# Side-chain replacements in a minibinder against Rpo7

The target is DNA-directed RNA polymerase subunit Rpo7 from Candidatus Marsarchaeota.

Target sequence: MFYLTRIEEAVRVDPFRLRSPPKQAILDTLREKYSGVFDKELGYVVTVLDAVEIDDEGYLIPGDGGVKVRVVADLLSFIPYPGDIAEGVVDEITESGASIRVGPMTGILHISQVFDSDYAVYDQKRNAIIGKNTQKVLQVNDSLKVRITNISTRNETRETRLMLTCRQPGLGKSEWNKPQEQPVAQKK

Starting binder sequence: MKKFKIDLGNEFQFYYDKDGKLVARIPKKKDDDDDDDVDFEDFDLDDENDAEEFIEFLRELAKEKGADDEELKEAIEILERWFRSR

Computed backbone of the complex, before any changes:
């Protein structure tokens, strides 16, 4: 899920950034390049934490005016894998399901995937997804446990979305999995 | 300089709230099951007190995962320096 990754890279520093101290210029360049971007090998880069080494010698790029410098940097990244279980928060409810924030990324929870052993119904007036038989409720800002089933990247935007499910025991909202709801109420 | 990739574990998350602020989230510890809901605790990483509390959580997590997990200890030190530089 979350990783601290140290990488080595040759960084092109834009000419106008050369007015800043070298370390800050490198950090600004790296943060612009990586922050909020999903990379196939690095995952979703949350931010660049530090430029831990910067070569003393850079070289001018012919016809460009920028400088290329070799650096070692530390990144905070989020790397999702199919099968991973994660905590998420509901951002939006629609008739087709929910969008779930999972760490720094967006996940899609299709309405058929919301409940383990129930049918899901969209309630437009409440803006909620409701279990037909159990009366369980999923609403905006709810916290829930999800499984990542697939990872989908759109080529044109580089946007990566997680495909999610709650159709397993122990997933979903914690209150859906508590045995205390059933035994006490039914033993009258 | 050695490349590395340190797994920070799955006991916490980072996410951006609706205002675009970076938040850390952990499960709030409930000692027993006398509450029907599981709570979470959020740390606003732009707040120095919240950031310090989150770093202390990471240090305790490192102790629980093993007294000698040197990679995780190094990762926590890197994160702490980053928080203080902000």
């Amino acid at each position: 899920m979350f990783y601290l990754t140290r990488i080595e890279e040759a960084v092109r520093v834009d000419p106008f950034r050369l007015r800043s101290p070298p370390k800050q210029a490198i950090l600004d360049t790296l943060r612009e390049k990586y922050s909020g971007v999903f990379d196939k090998e690095l995952g979703y880069v949350v931010t660049v934490l530090d430029a831990v080494e910067i070569d003393d010698e850079g070289y001018l790029i012919p016809g460009d005016g920028g400088v290329k410098v070799r650096v070692v940097a530390d990144l905070l990244s989020f790397i999702p894998y199919p099968g991973d279980i994660a905590e998420g928060v509901v951002d939006e409810i629609t008739e087709s399901g929910a969008s779930i924030r999972v760490g720094p990324m967006t996940g899609i929870l299709h309405i058929s995937q919301v409940f383990d052993s129930d049918y899901a119904v969209y309630d437009q007036k409440r803006n909620a997804i409701i279990g037909k038989n159990t009366q369980k409720v999923l609403q905006v800002n709810d916290s829930l446990k999800v499984r990542i089933t697939n990872i989908s990247t759109r080529n044109e935007t580089r946007e990566t979305r997680l495909m999610l499910t709650c159709r397993q025991p122990g997933l979903g909202k914690s209150e859906w999995n508590k045995p205390q709801e059933q035994p006490v109420a039914q033993k009258k | 300089m050695k490349k590395f990739k340190i797994d920070l574990g799955n006991e916490f998350q980072f996410y951006y709230d609706k205002d675009g602020k970076l938040v850390a989230r952990i499960p709030k510890k409930k000692d027993d099951d006398d509450d029907d809901d599981v709570d979470f605790e959020d740390f606003d990483l732009d707040d120095e007190n919240d950031a310090e509390e989150f770093i202390e959580f990471l240090r305790e997590l490192a102790k629980e995962k093993g007294a000698d997990d040197e990679e995780l200890k190094e990762a926590i030190e890197i994160l702490e320096r980053w928080f203080r530089s902000r």

Every structure and every effect on binding described here comes from computational prediction, not from measurement.

## L22->M and D36->A

Together, L22->M and D36->A are predicted to destabilize the complex, so the starting design remains the current lead. Methionine rests against target V46 just as leucine does, while alanine in the binder's loop gives up most of the aspartate's contact with target K178. Removing a negative charge beside that lysine may be costly, but the two replacements cannot be judged separately.

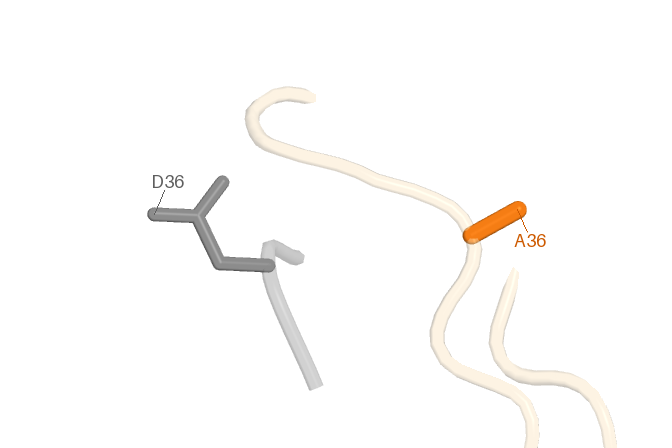
D36->A with the old binder laid onto the new pose, the old side chain in gray and the new in orange; target residues, blue in the close-ups, are too distant to appear here. Each close-up shows one of several predicted models, with close polar atoms joined by dashes; only those that persist from model to model count as bonds in the text.

## R25->F and D37->R

This design, with R25->F and D37->R, is predicted to destabilize the complex severely. Originally, R25 only grazes target V89 and S143, and D37 grazes target S174 and K178. The binder now docks differently, with F25 forming a backbone hydrogen bond to target G58 and R37 brushing target V52. The loss of such faint contacts does little to explain the move.

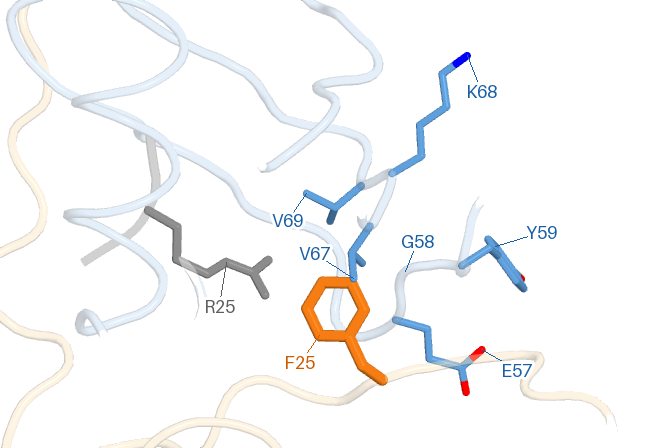
R25->F near target E57, G58 and Y59, with the old binder laid onto the new pose.

## D7->M, Q13->Y and L79->V

The combination of D7->M, Q13->Y and L79->V is predicted to be highly damaging, and no reliable binding arrangement emerges. In the current lead, D7 lies against target Y3 and L79 against target L49, while Q13 touches target F2 and hydrogen-bonds to the backbone of target E87 and G103. Tyrosine may not reproduce those bonds, and the shorter valine may fall short of L49, but no single cause can be identified.

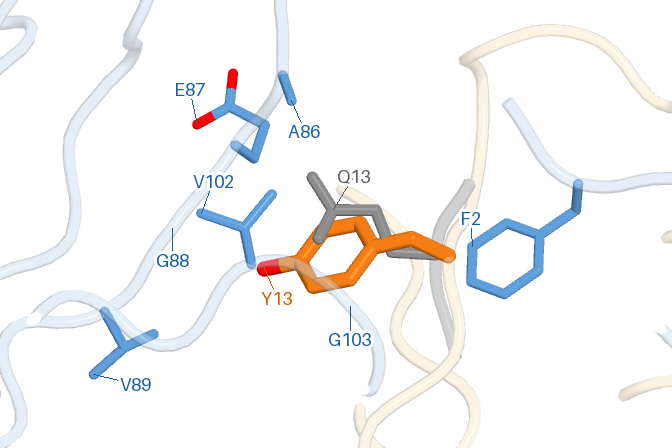
Q13->Y near target F2, E87 and G103.

## G9->I and F14->K

Strong destabilization is predicted for G9->I with F14->K. The binder shifts to another pose, where neither new residue keeps a consistent contact. G9 originally just skims target M1 and F2, whereas F14, on the second strand, sits against target F2 and L76. A charged lysine is probably a poor partner for those nonpolar side chains, although isoleucine may also restrict a loop that needs glycine's flexibility.

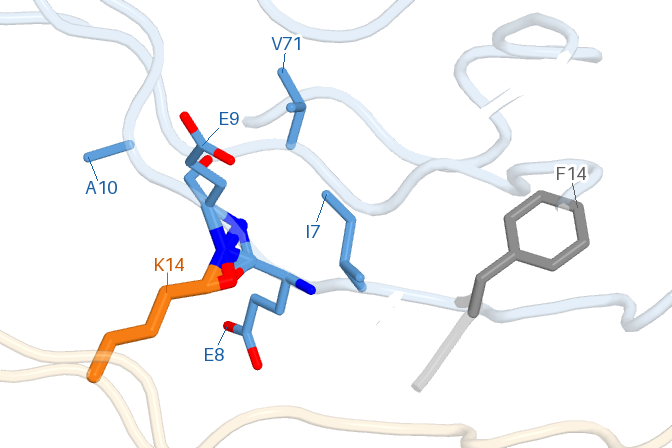
F14->K near target I7, E8 and E9, with the old binder laid onto the new pose.

## Y15->E and W82->F

Y15->E and W82->F are jointly predicted to stabilize the complex, and this design becomes the current lead. Both positions keep their partners: E15 lies against target G103, and F82, in the second helix, against target T47 and L49. The gains appear at binder Y16, which adds contact with target Y44 and a backbone hydrogen bond to target G103. Smaller side chains may let the second strand settle closer, though neither replacement can claim the credit alone.

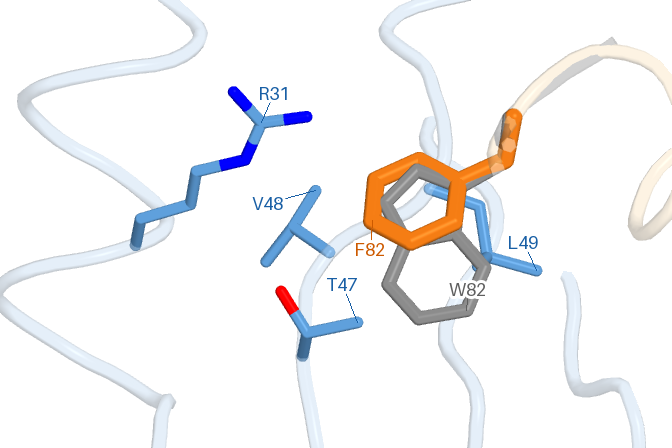
W82->F near target R31, T47 and L49.

## K2->I, E15->W and P27->K

The replacements K2->I, E15->W and P27->K are predicted to be advantageous. All three are carried forward, along with F82, in the current lead.

Where K2 hardly reaches target R6, I2 nestles against target T5, E41 and L42. Isoleucine suits a strand and offers a nonpolar surface to these neighbors. W15 exchanges the glutamate's contact with target G103 for target R101 and P104, both plausible partners for a broad aromatic ring. Position 27 makes no lasting target contact before or after.

The binder's first strand also adjusts. M1 and K3 gain backbone hydrogen bonds to target E8 and R6, respectively, and K3 now leans on R6. In exchange, M1 leaves target R6 and V72, and F4 leaves target L4. Longer strand pairing and the new packing probably outweigh these losses.

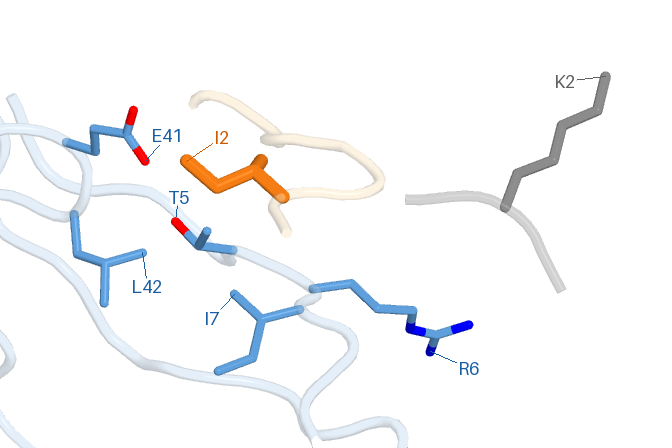
K2->I near target T5, E41 and L42, with the old binder laid onto the new pose.

## D36->L, D37->M and A75->Y

A design combining D36->L, D37->M and A75->Y is predicted to destabilize the complex greatly. Position 36 remains peripheral, drifting from target K178 toward S174 and N177. M37 touches target K178 but cannot keep the aspartate's salt bridge. Y75 meets target L4 as alanine does, yet binder F14 loses target V46 and binder L79 loses target L76. The bulky tyrosine may push the helix outward, and the missing charge pair may add to the cost.

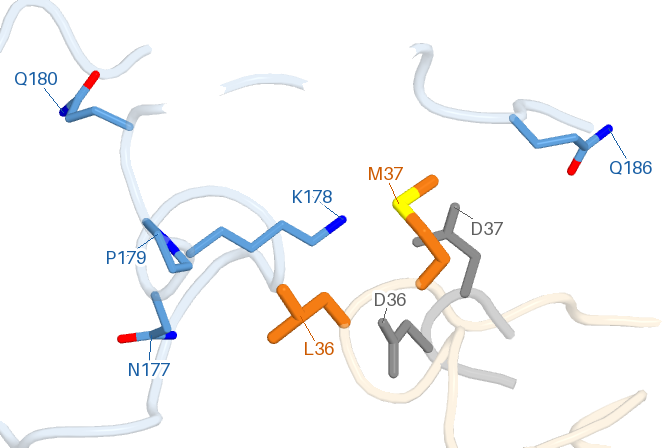
D36->L and D37->M near target N177, K178 and P179.

## F4->K and Q13->D

F4->K and Q13->D are predicted to be tolerated, with no clear gain, so the current lead stands. K4 preserves the backbone hydrogen bond to target R6 but replaces ring packing with a positive charge close to that arginine. D13 trades contact with target F2 for a salt bridge to target R101. Binder K3 and F14 also lose target I7 and V46, respectively. The new attraction may offset these drawbacks, or all the effects may be small.

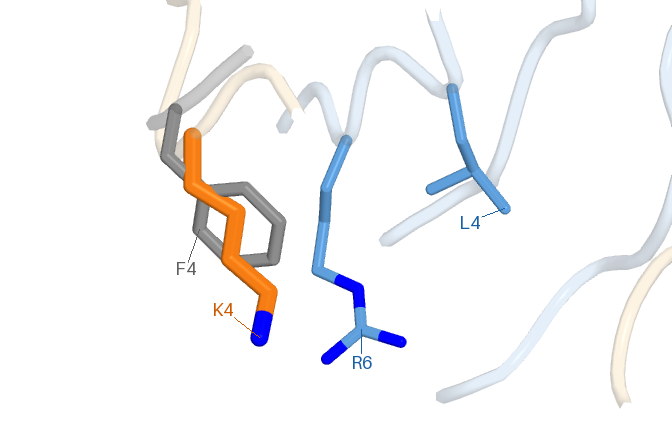
F4->K beside target L4 and R6.

## I2->F and F82->L

With I2->F and F82->L, the prediction is a large destabilization. The new phenylalanine keeps target T5, E41 and L42 and adds I7. L82 retains target L49 but leaves T47 for target D50 and D74, acidic neighbors that offer leucine little.

Binder F4, K5 and F83 gain target L4, Y3 and L49, respectively, while binder K3, A75 and L79 lose target I7, L4 and L49. This pattern suggests that the helix sits less well without an aromatic ring at 82, although the larger residue at 2 could also contribute.

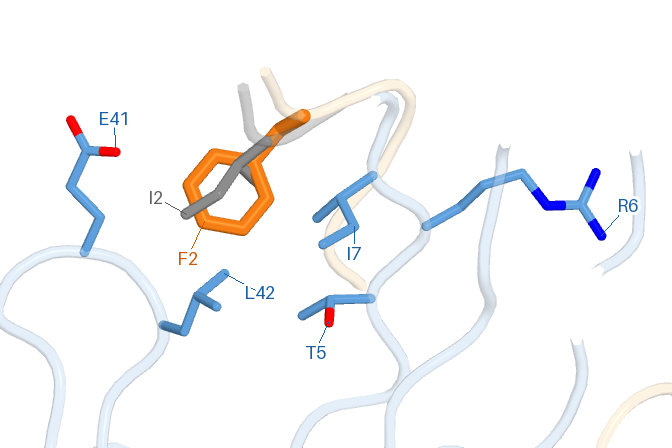
I2->F near target T5, I7, E41 and L42.

## D7->L, L8->Q and R25->I

D7->L, L8->Q and R25->I are predicted to be severely damaging as a set, leaving the binder without a dependable placement. In the current lead, D7 contacts target Y3, and L8 lies against target F2 and Y3 while forming a backbone hydrogen bond to F2. Polar glutamine may fit these rings poorly. Both designs that replace D7 lose a reliable pose, so the aspartate may matter too. Removing R25 should relieve repulsion from target R101, but any such benefit is hidden.

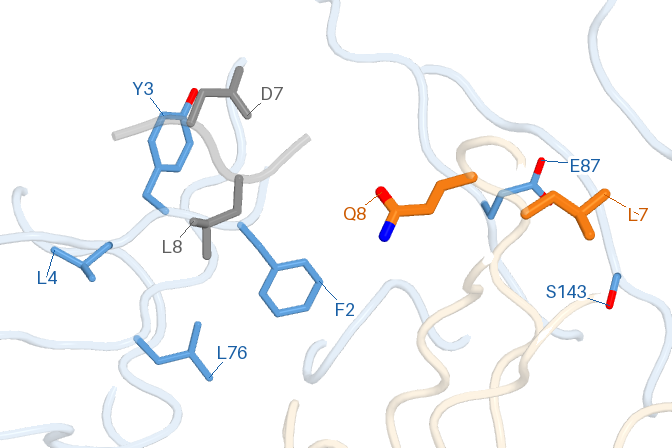
L8->Q and D7->L near target F2, Y3 and L4, with the variant laid onto the earlier design's pose.

## M1->G and K3->S

Shortening two side chains through M1->G and K3->S is predicted to destabilize the complex. The backbone hydrogen bonds to target E8 and R6 survive. However, K3 lies along target R6, I7, E8 and V72 and forms a salt bridge with E8, whereas serine keeps only R6. The lysine's length and charge are the likely loss, though glycine may also loosen the end of the strand.

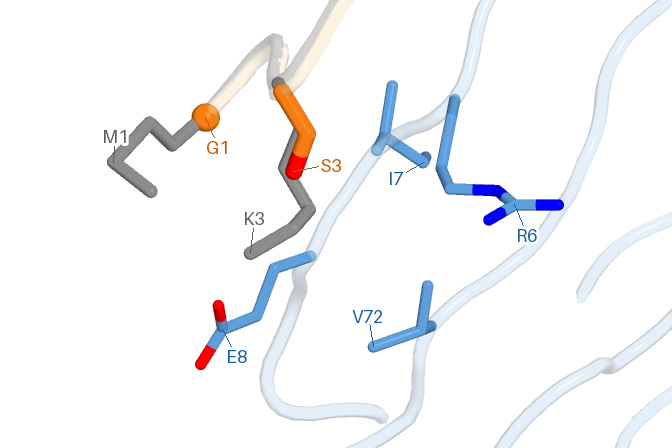
K3->S and M1->G near target R6, I7, E8 and V72.

## I6->Y, F12->Y and W15->Y

Introducing I6->Y, F12->Y and W15->Y is predicted to be very damaging. Y6 keeps the backbone hydrogen bond to target L4, and position 12 still only grazes target F2. Y15 reaches target R101 but, unlike tryptophan, misses P104. Binder L8 gains target L4, while K5 loses its hydrogen bond to target Y81, F14 loses target V46, and A75 loses target L4. These scattered losses suggest a shifted fit that cannot be traced to one tyrosine.

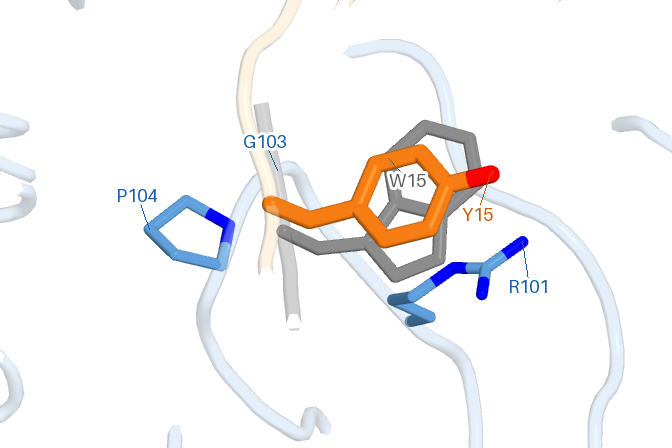
W15->Y near target R101, G103 and P104.

## K5->R, Q13->R and F14->S

The design carrying K5->R, Q13->R and F14->S is predicted to destabilize the complex. R5 keeps target T5 and I79, adds Y3, and hydrogen-bonds to the backbone of target E41 instead of to Y81. R13 stays against target F2. Serine scarcely reaches target F2, V46 and L76, the patch that F14 covers, and this is the most plausible cost.

Nearby, binder W15 moves from target R101 to G103, where it gains a hydrogen bond, and Y16 loses its bond to the backbone of target V46. Binder R25 swaps repulsion from target R101 for a salt bridge with target E87, without rescuing the design.

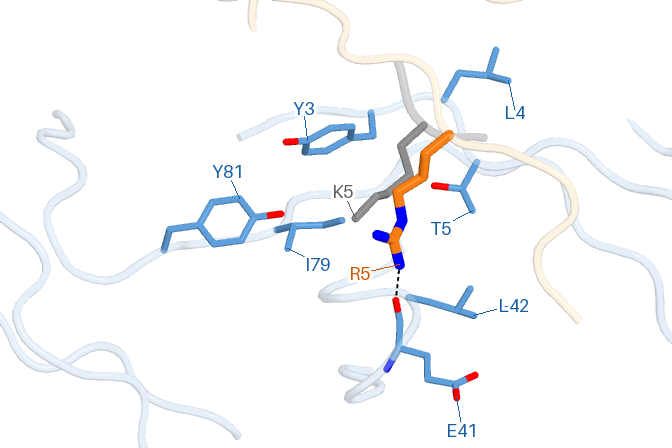
K5->R near target Y3, T5, E41, I79 and Y81.

## D36->A and I78->A

Little change is predicted from D36->A with I78->A; the pair is tolerated but not carried forward. Whereas D36 hardly meets target K178, A36 rests against target S174 and K178, and its backbone hydrogen-bonds to S174. A78 loses the isoleucine's packing on target L4 and L49, keeping only a faint touch on L4. Either the loop compensates for the helix, or I78 contributes less than its contacts suggest.

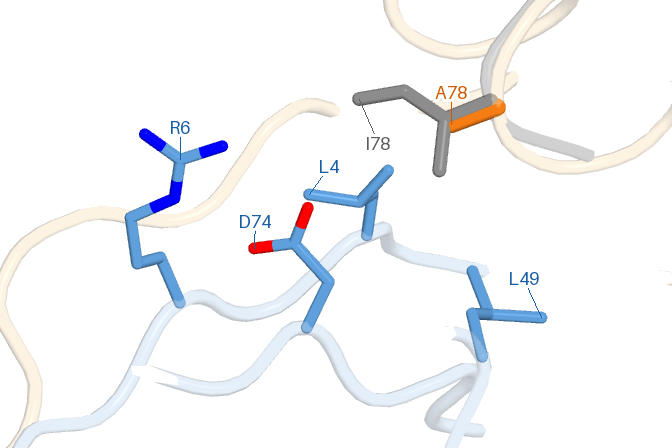
I78->A near target L4, L49 and D74.

## F4->K and K5->R

F4->K together with K5->R is predicted to be tolerated, and the current lead is unchanged. K4 keeps both the backbone hydrogen bond and the packing with target R6, despite their like charges. R5 retains target T5 and I79 and again switches its hydrogen bond from target Y81 to the backbone of E41. Two neutral designs containing K4 suggest that the backbone matters more than the ring here. The tolerance of R5 also points toward the replacements at 13 and 14 as the source of the earlier loss.

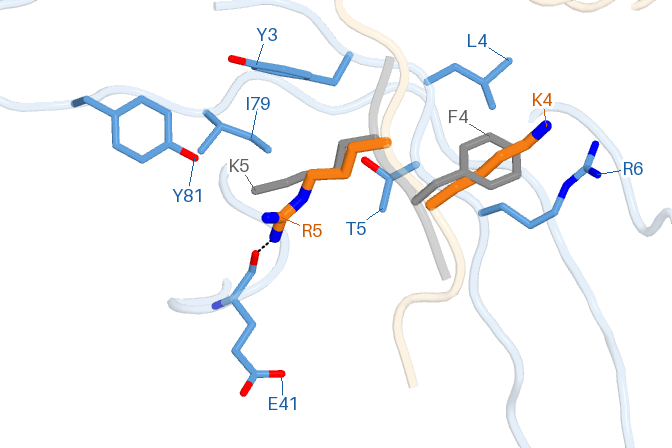
K5->R and F4->K near target T5, R6, E41, I79 and Y81.

## The resulting design

The best design differs from the start by K2->I, Y15->W, P27->K and W82->F. It is predicted to form a much more stable complex, with a confidently modelled interface.

Final binder sequence: MIKFKIDLGNEFQFWYDKDGKLVARIKKKKDDDDDDDVDFEDFDLDDENDAEEFIEFLRELAKEKGADDEELKEAIEILERFFRSR

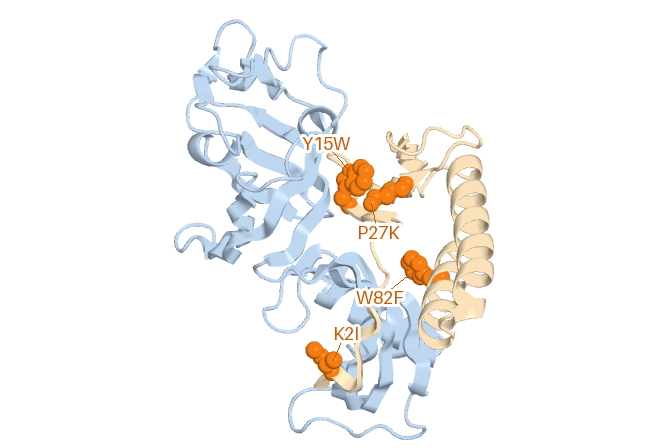
The whole final complex, with the target in pale blue, the binder in pale orange and the side chains that differ from the start as orange spheres.

## What Rpo7 asks of a binder

The predictions favor a strand that pairs with target F2, L4, R6 and E8 through the backbone of binder residues 1, 3, 4, 6 and 8. Along it, they favor isoleucine at 2 against target T5, E41 and L42, a long positive side chain at 3 for target E8, and leucine at 8 against target F2 and Y3. Position 4 accepts phenylalanine or lysine, and position 5 lysine or arginine.

On the binder's second strand, the favored residues are aromatic: F14 over target F2, V46 and L76, W15 against target R101 and P104, and Y16 at target V46. In the helix, the predictions favor small A75 beside target L4, with L79 and F82 covering target L49 and its neighbors. In the loop, D37 supplies a negative partner for target K178.

The predictions argue against polar or charged residues at binder positions 8 and 14, a bulky residue at 75, shortening K3, removing the ring at 82, and replacing D7 or D37. Because every design changes several residues at once, these preferences are inferences rather than isolated effects.